The binder, an antibody Fv, covered a mostly helical face of a DUF982 domain-containing protein from Sinorhizobium, where hydrophobic side chains lay among charged and polar ones, bordered by loops.

Target sequence: MNVGPWSEAVLVRLPDTGFIESVATTRSAATLLSNRWPAVKGLAYTFAVQTCADVLIGQSPSYLARRAFVEAAKEIGIAVAY

Starting design: VH: QVQLQQSDAELVKPGASVKISCKASGYTFTDYNMHWAKQKPEQGLEWIGYINPEDGDTKYNEKFKGKATLTADKSSSTAYMQLNSLTSEDSAVYFCKREASHHWGQGTTLTVSS VL: DIQMTQSPASLSVSVGETVTITCRASENISFLLAWYQQKQGKSPQLLVYAVSKLLDGVPSRFSGSGSGTQYSLKINSLQSEDFGSYYCQHLLEEPLTFGGGTRLEIK

Folding the sequences together gives this model.
């Protein structure tokens, strides 16, 4: 398992720029959730925040953060490929 | 269990270089970035950067570019930090820490004799 | 770069008192904030992550709070083993900077 990337990247269309970005790490996902997520935040968003935090300190495996991020992206309709 | 064992304290002269080691065990060394931090006595912690042991890719705090060089040896599961052109400002305790972990190495004290 | 401004720099208190340490980020770091305790001659130890989540084994007298750019670590009913240095760190983006630290001394 590679240190930086998840097993597969998640492609999202960012609401603020309209560009598609490849998200391949828990830190990148956490940054997007922190700074570039719309003001309306649902249950999938909340779970992704918690899961990313757990992964960043070694309390959960990284694939859980990827899974949670996909659900958060789907919740607001920005998931392009996953 | 994750363990990070750092090399012993160093006493060096100004202008020299030193290479501090961090030997990893209890996990697959190439699966996680290795971070480094500096702490001067009675002062705060400074993040230096990290290395990806799989491919050797590095990221540095701008403050430490040219001062620190991070490398890794897959065969020995050991990360290294070389510090160049040492001055008294480099006297500090240096820590390694694995990405996605809350465990730190025990620290390596560097004393640059003035 | 995101700067972390921590206060106070030092504090002298008695066992049983309640202390609050604050950390201000130069930018919004949302949930990506951790607190560490460091005893003399030891490595930092994680206490709190994601602003308010306690690492398993950390006593419940520790609590974290905050949002946006302003964060706090609170220690209720201070114990003698709590003295040492405390640091915040953001985990948003490189460089992953630390606060300047707070030296907590027992009076």

Structures and outcomes alike were computed, with each effect inferred by comparing predicted interfaces and none measured. Numbering runs sequentially along each chain, not by an antibody scheme. Residues marked heavy or light are the binder's.

## Mutant 1: heavy 31 and 32

Heavy Asp31→Asn and heavy Tyr32→Phe altered CDR-H1, where the aspartate grazed target Met1, Asn2 and Val3 and the tyrosine rested on Val3. The pair was modeled as leaving binding about the same, and the starting design remained the running best. Both replacements kept those contacts, though light Leu92 slipped off target Asn35. The charge and the hydroxyl seemed dispensable.

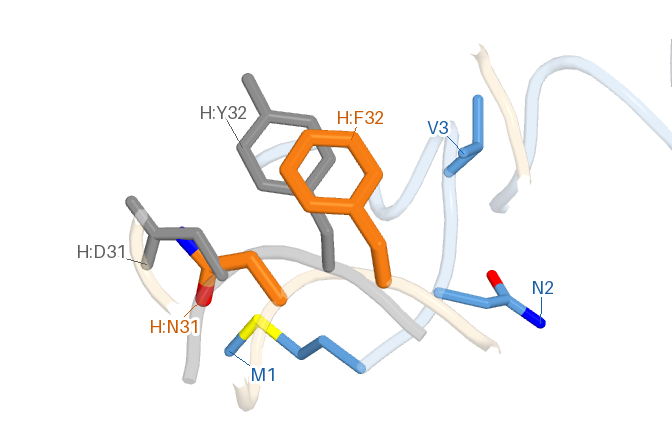
Heavy Asp31→Asn and Tyr32→Phe beside target Met1, Asn2 and Val3, with old side chains gray, new ones orange and target residues blue. Each close-up shows one of several predicted models, with close polar atoms joined by dashes; the text goes by what most predictions agree on, which may be fewer bonds.

## Mutant 2: light 92 and 96

Light Leu92→Phe and light Leu96→Tyr put aromatics into CDR-L3. Light Leu92 had lain against target Thr31 and Asn35, with a backbone hydrogen bond to Thr31, while light Leu96 skimmed target Arg27. The swaps made predicted binding far weaker. No reliable pose emerged; crowding by either ring was a possible cause.

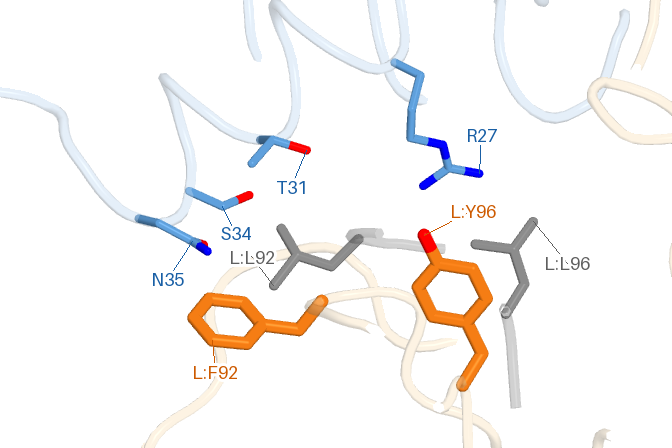
Light Leu92→Phe and Leu96→Tyr near target Arg27, Thr31, Ser34 and Asn35.

## Mutant 3: heavy 32

Heavy Tyr32→His changed the ring resting on target Val3. With this swap, the predicted interaction was severely undermined, and the complex could not be modeled with confidence. Since phenylalanine had been tolerated, the smaller, more polar imidazole probably suited the valine poorly.

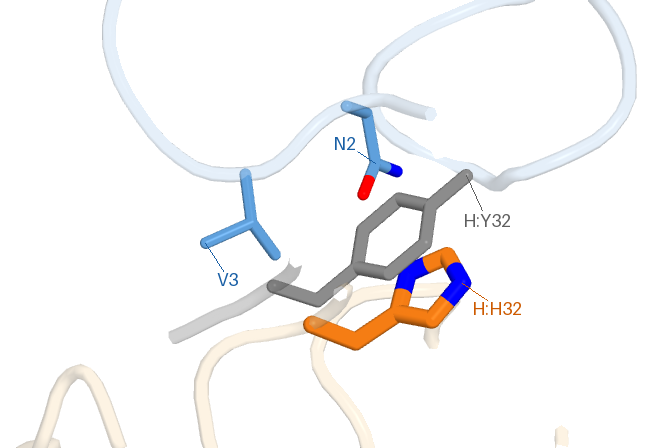
Heavy Tyr32→His beside target Asn2 and Val3.

## Mutant 4: light 28 and 29

Light Asn28→Asp and light Ile29→Phe replaced CDR-L1 residues that only brushed target Asn35 and Ser34, respectively. In the model, binding appeared essentially unaffected, and the running best stood. Both positions stayed peripheral, which likely explained their tolerance, while light Ser30 traded packing against target Ser34 for a backbone hydrogen bond.

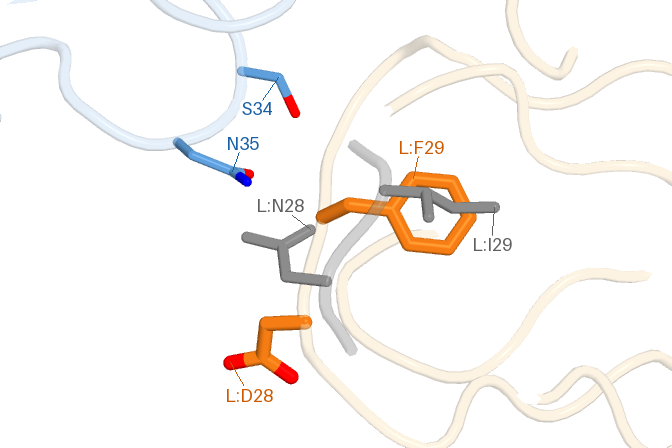
Light Ile29→Phe and Asn28→Asp near target Ser34 and Asn35.

## Mutant 5: heavy 100 and light 32

Heavy Ala100→Asn changed a CDR-H3 residue whose backbone bonded to that of target Gly58, and light Leu32→Gly removed a CDR-L1 side chain touching target Ala30. Together they made predicted binding far stronger, and this mutant became the running best.

The asparagine only grazed the target, mainly around Val55 to Gly58, and the glycine made no lasting contact. However, heavy Ser101 gained a backbone hydrogen bond with target Leu56. Light Leu92 left target Asn35, settled on Ala30 and bonded through its backbone to Arg27. The loops may have seated better, though neither swap could be credited alone.

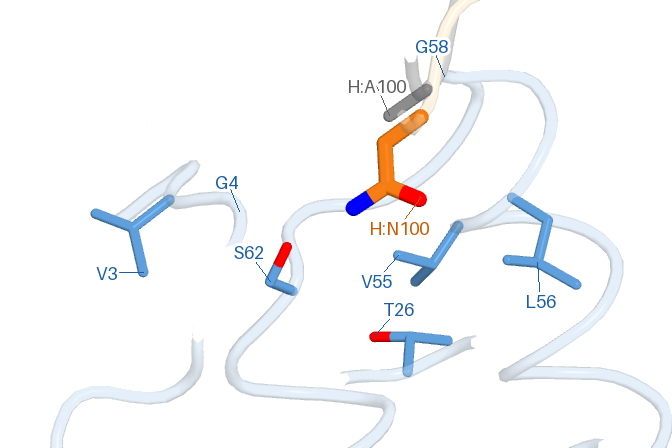
Heavy Ala100→Asn amid target Thr26, Val55, Leu56, Gly58 and Ser62.

## Mutant 6: heavy 100 and light 53

Heavy Asn100→Phe enlarged that loosely touching residue, while light Lys53→Arg altered the CDR-L2 salt bridge partner of target Asp54. The swaps undermined the predicted interaction. The phenylalanine packed against target Val3, Gly4 and Leu56, and heavy Asn52 bonded to target Asn2, but the arginine left Asp54 for target Gln50. The backbone bonds gained in the previous mutant also disappeared. The new packing apparently could not repay these polar losses.

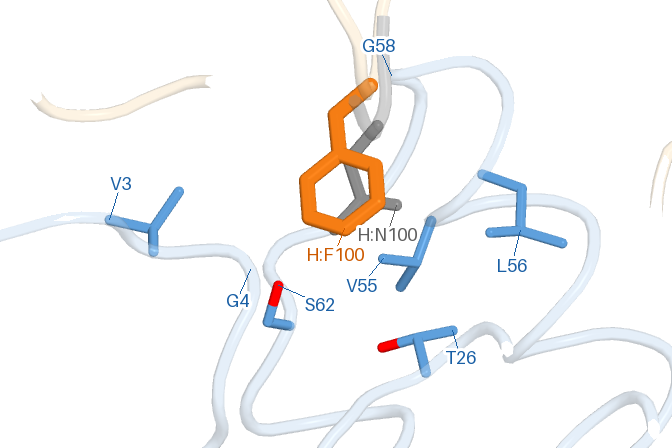
Heavy Asn100→Phe near target Val3, Gly4, Leu56 and Gly58.

## Mutant 7: light 31

Light Phe31→Thr shortened a CDR-L1 side chain that spanned target Ala30, Ser34 and Val49. This swap was modeled as greatly impairing binding. Threonine reached only Val49, and was probably too small and polar to cover this largely hydrophobic patch.

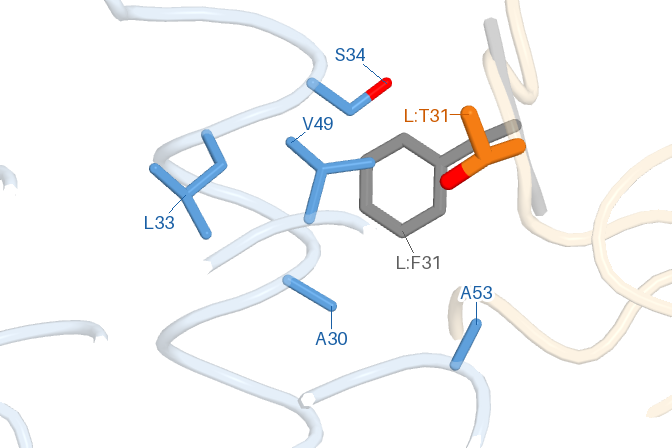
Light Phe31→Thr facing target Ala30, Leu33, Ser34, Val49 and Ala53.

## Mutant 8: light 93

Light Glu93→Asn changed a CDR-L3 residue hydrogen-bonded to target Asn35. It made predicted binding weaker. The asparagine still formed that bond, so the contacts did not explain the decline.

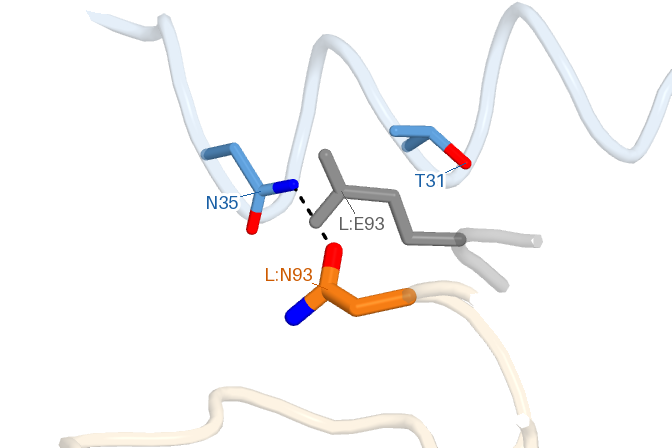
Light Glu93→Asn beside target Thr31 and Asn35.

## Mutant 9: light 95

Light Pro95→Lys replaced a CDR-L3 proline that had no steady hold on the target. The predicted interaction was reinforced, and the swap was carried into the running best.

The lysine also stayed clear of the target. Heavy Asn100 now packed on target Leu56 and bonded backbone to backbone with Gly58, while light Leu92 lost its bonds to target Arg27 and Thr31, and light Glu93 its bond to target Asn35. Removing proline's constraint may have let the Fv shift in favor of CDR-H3.

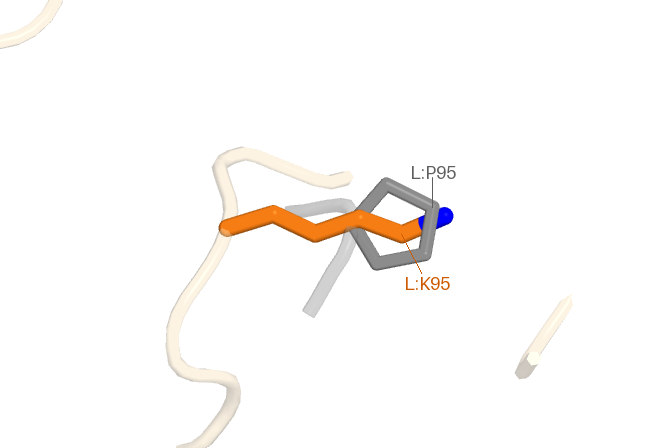
Light Pro95→Lys, with the old binder laid onto the new pose and no target residue close enough to draw.

## Mutant 10: heavy 98

Heavy Arg98→Thr changed a residue at the base of CDR-H3 that made no persistent target contact. In the model, it appeared to impair binding severely. Threonine made none either, but heavy Asn100 and Ser101 lost their grip on target Leu56 and Gly58. The arginine probably supported the loop's shape.

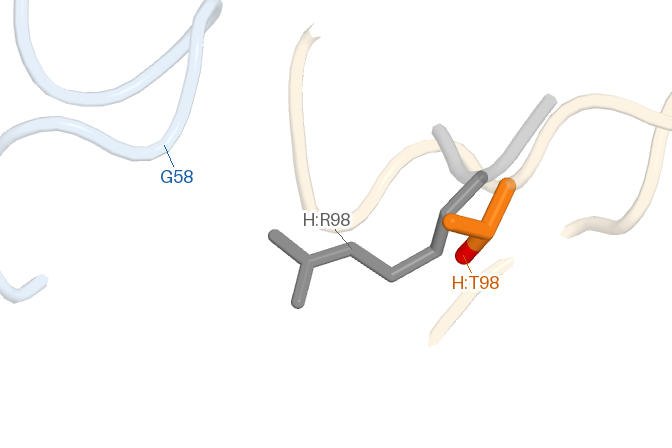
Heavy Arg98→Thr near target Gly58.

## Mutant 11: light 29 and 55

Light Ile29→Glu put a charge where the isoleucine grazed target Ser34, and light Leu55→Phe enlarged a CDR-L2 residue lying against target Gln59. The pair made predicted binding weaker. The glutamate stayed marginal, the phenylalanine reached target Ile57 as well as Gln59, and light Ser30 gained a hydrogen bond to target Ser34. These contacts did not account for the loss, though the charge might have unsettled CDR-L1.

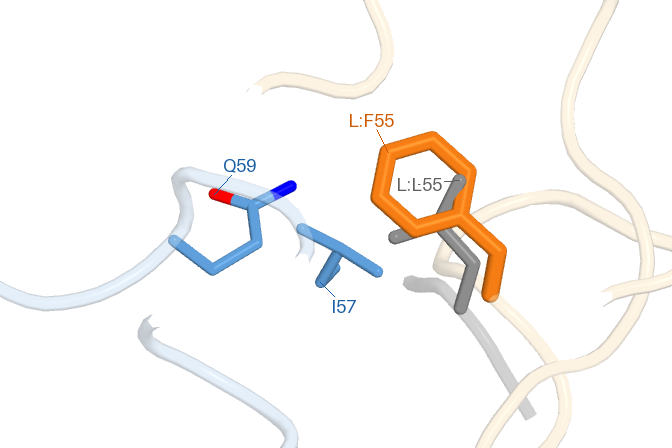
Light Leu55→Phe beside target Ile57 and Gln59.

## Mutant 12: heavy 101 and light 31

Heavy Ser101→Ala changed the residue backbone-bonded to target Leu56, and light Phe31→Leu replaced the ring covering target Ala30, Leu33, Ser34 and Val49. With these swaps, the predicted interaction was undermined. The alanine lost the bond, the leucine kept only Ala30 and Val49, and light Ser30 came off target Ser34. Reduced coverage echoed the threonine result, although either swap could have been responsible.

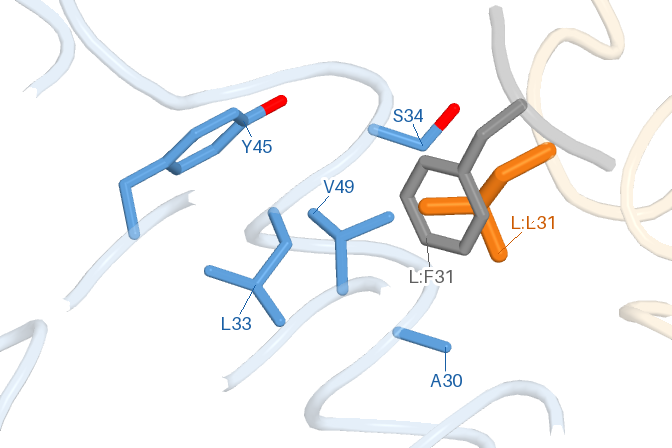
Light Phe31→Leu facing target Ala30, Leu33, Ser34, Tyr45 and Val49.

## Mutant 13: light 49 and 94

Light Tyr49→Leu removed a framework ring that lay over target Ala53, Asp54 and Ile57 and hydrogen-bonded to Asp54. Light Glu94→Gln neutralized a CDR-L3 residue resting against target Arg27. The pair was modeled as greatly impairing binding, and no dependable pose was found. Leucine lacked tyrosine's flat face and hydroxyl, but losing a negative charge near the arginine could also have mattered.

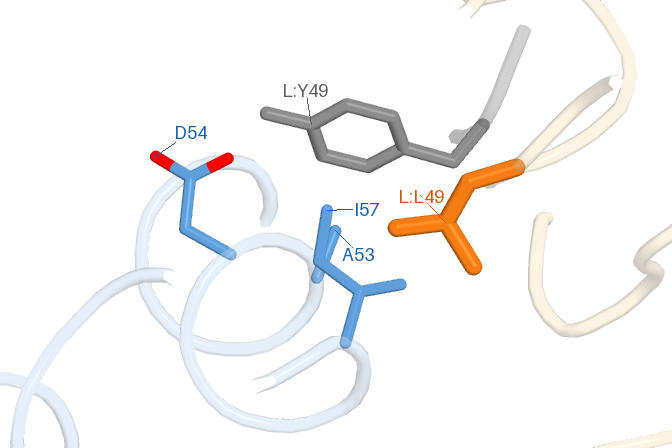
Light Tyr49→Leu beside target Ala53, Asp54 and Ile57.

## Mutant 14: light 55

Light Leu55→Asn made the side chain against target Gln59 polar. The swap made predicted binding weaker. Asparagine hydrogen-bonded to Gln59, but a bond competing with water was probably worth less than leucine's packing.

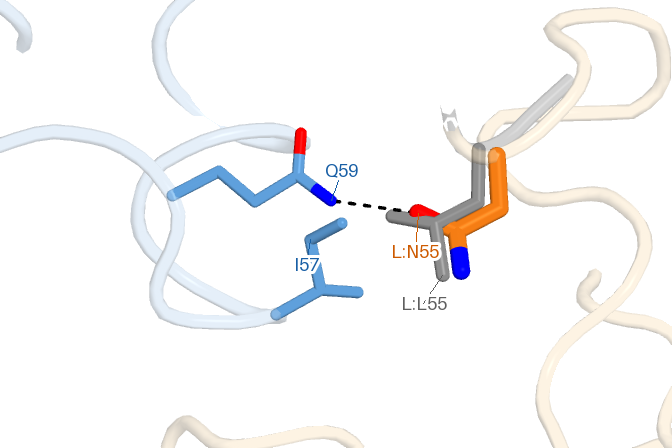
Light Leu55→Asn near target Ile57 and Gln59.

## Mutant 15: light 30 and 53

Light Ser30→Asp added a charge to the residue touching target Ser34, and light Lys53→Asn removed the charge paired with target Asp54. The predicted interaction was severely undermined, leaving no trustworthy pose. Loss of the salt bridge was a plausible cause, as with arginine earlier, but neither swap was tested alone.

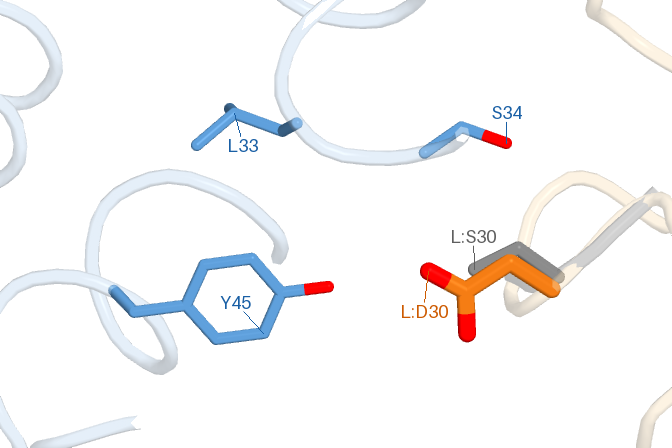
Light Ser30→Asp near target Leu33, Ser34 and Tyr45, with the mutant laid onto the earlier design's pose.

## The best design and its interface

Mutant 9 was the best overall, carrying heavy Ala100→Asn, light Leu32→Gly and light Pro95→Lys. It had a confidently modeled interface and was predicted to bind far better than the starting design.

Final design: VH: QVQLQQSDAELVKPGASVKISCKASGYTFTDYNMHWAKQKPEQGLEWIGYINPEDGDTKYNEKFKGKATLTADKSSSTAYMQLNSLTSEDSAVYFCKRENSHHWGQGTTLTVSS VL: DIQMTQSPASLSVSVGETVTITCRASENISFGLAWYQQKQGKSPQLLVYAVSKLLDGVPSRFSGSGSGTQYSLKINSLQSEDFGSYYCQHLLEEKLTFGGGTRLEIK

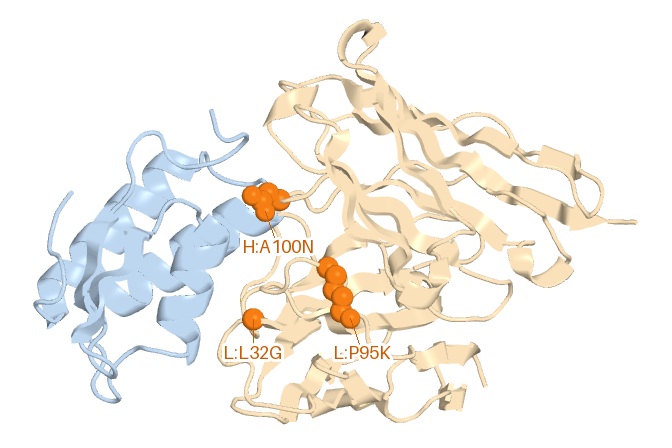
The whole final complex, with the target pale blue, the binder pale orange and side chains that differ from the start as orange spheres.

The predictions favored a broad aromatic at light 31 over target Ala30, Leu33, Ser34 and Val49. They favored keeping light Tyr49 and Lys53 around target Asp54, although both were changed only in paired swaps. Leucines suited light 46, 55 and 92, against target Ile57, Gln59 and Ala30 respectively, and heavy Glu99 supplied a salt bridge to target Arg27. Heavy Asn100, Ser101 and His102 held the target backbone from Leu56 to Gly58, apparently supported by heavy Arg98 and helped indirectly by lysine at light 95. Glycine at light 32 was favored in combination with heavy Asn100.

The predictions argued against shrinking light 31, placing histidine at heavy 32, putting asparagine at light 55 or 93, and adding aromatics at light 92 and 96 together. They also cautioned against trading salt bridges and backbone bonds for bulk, or treating a residue as expendable because it did not touch the target.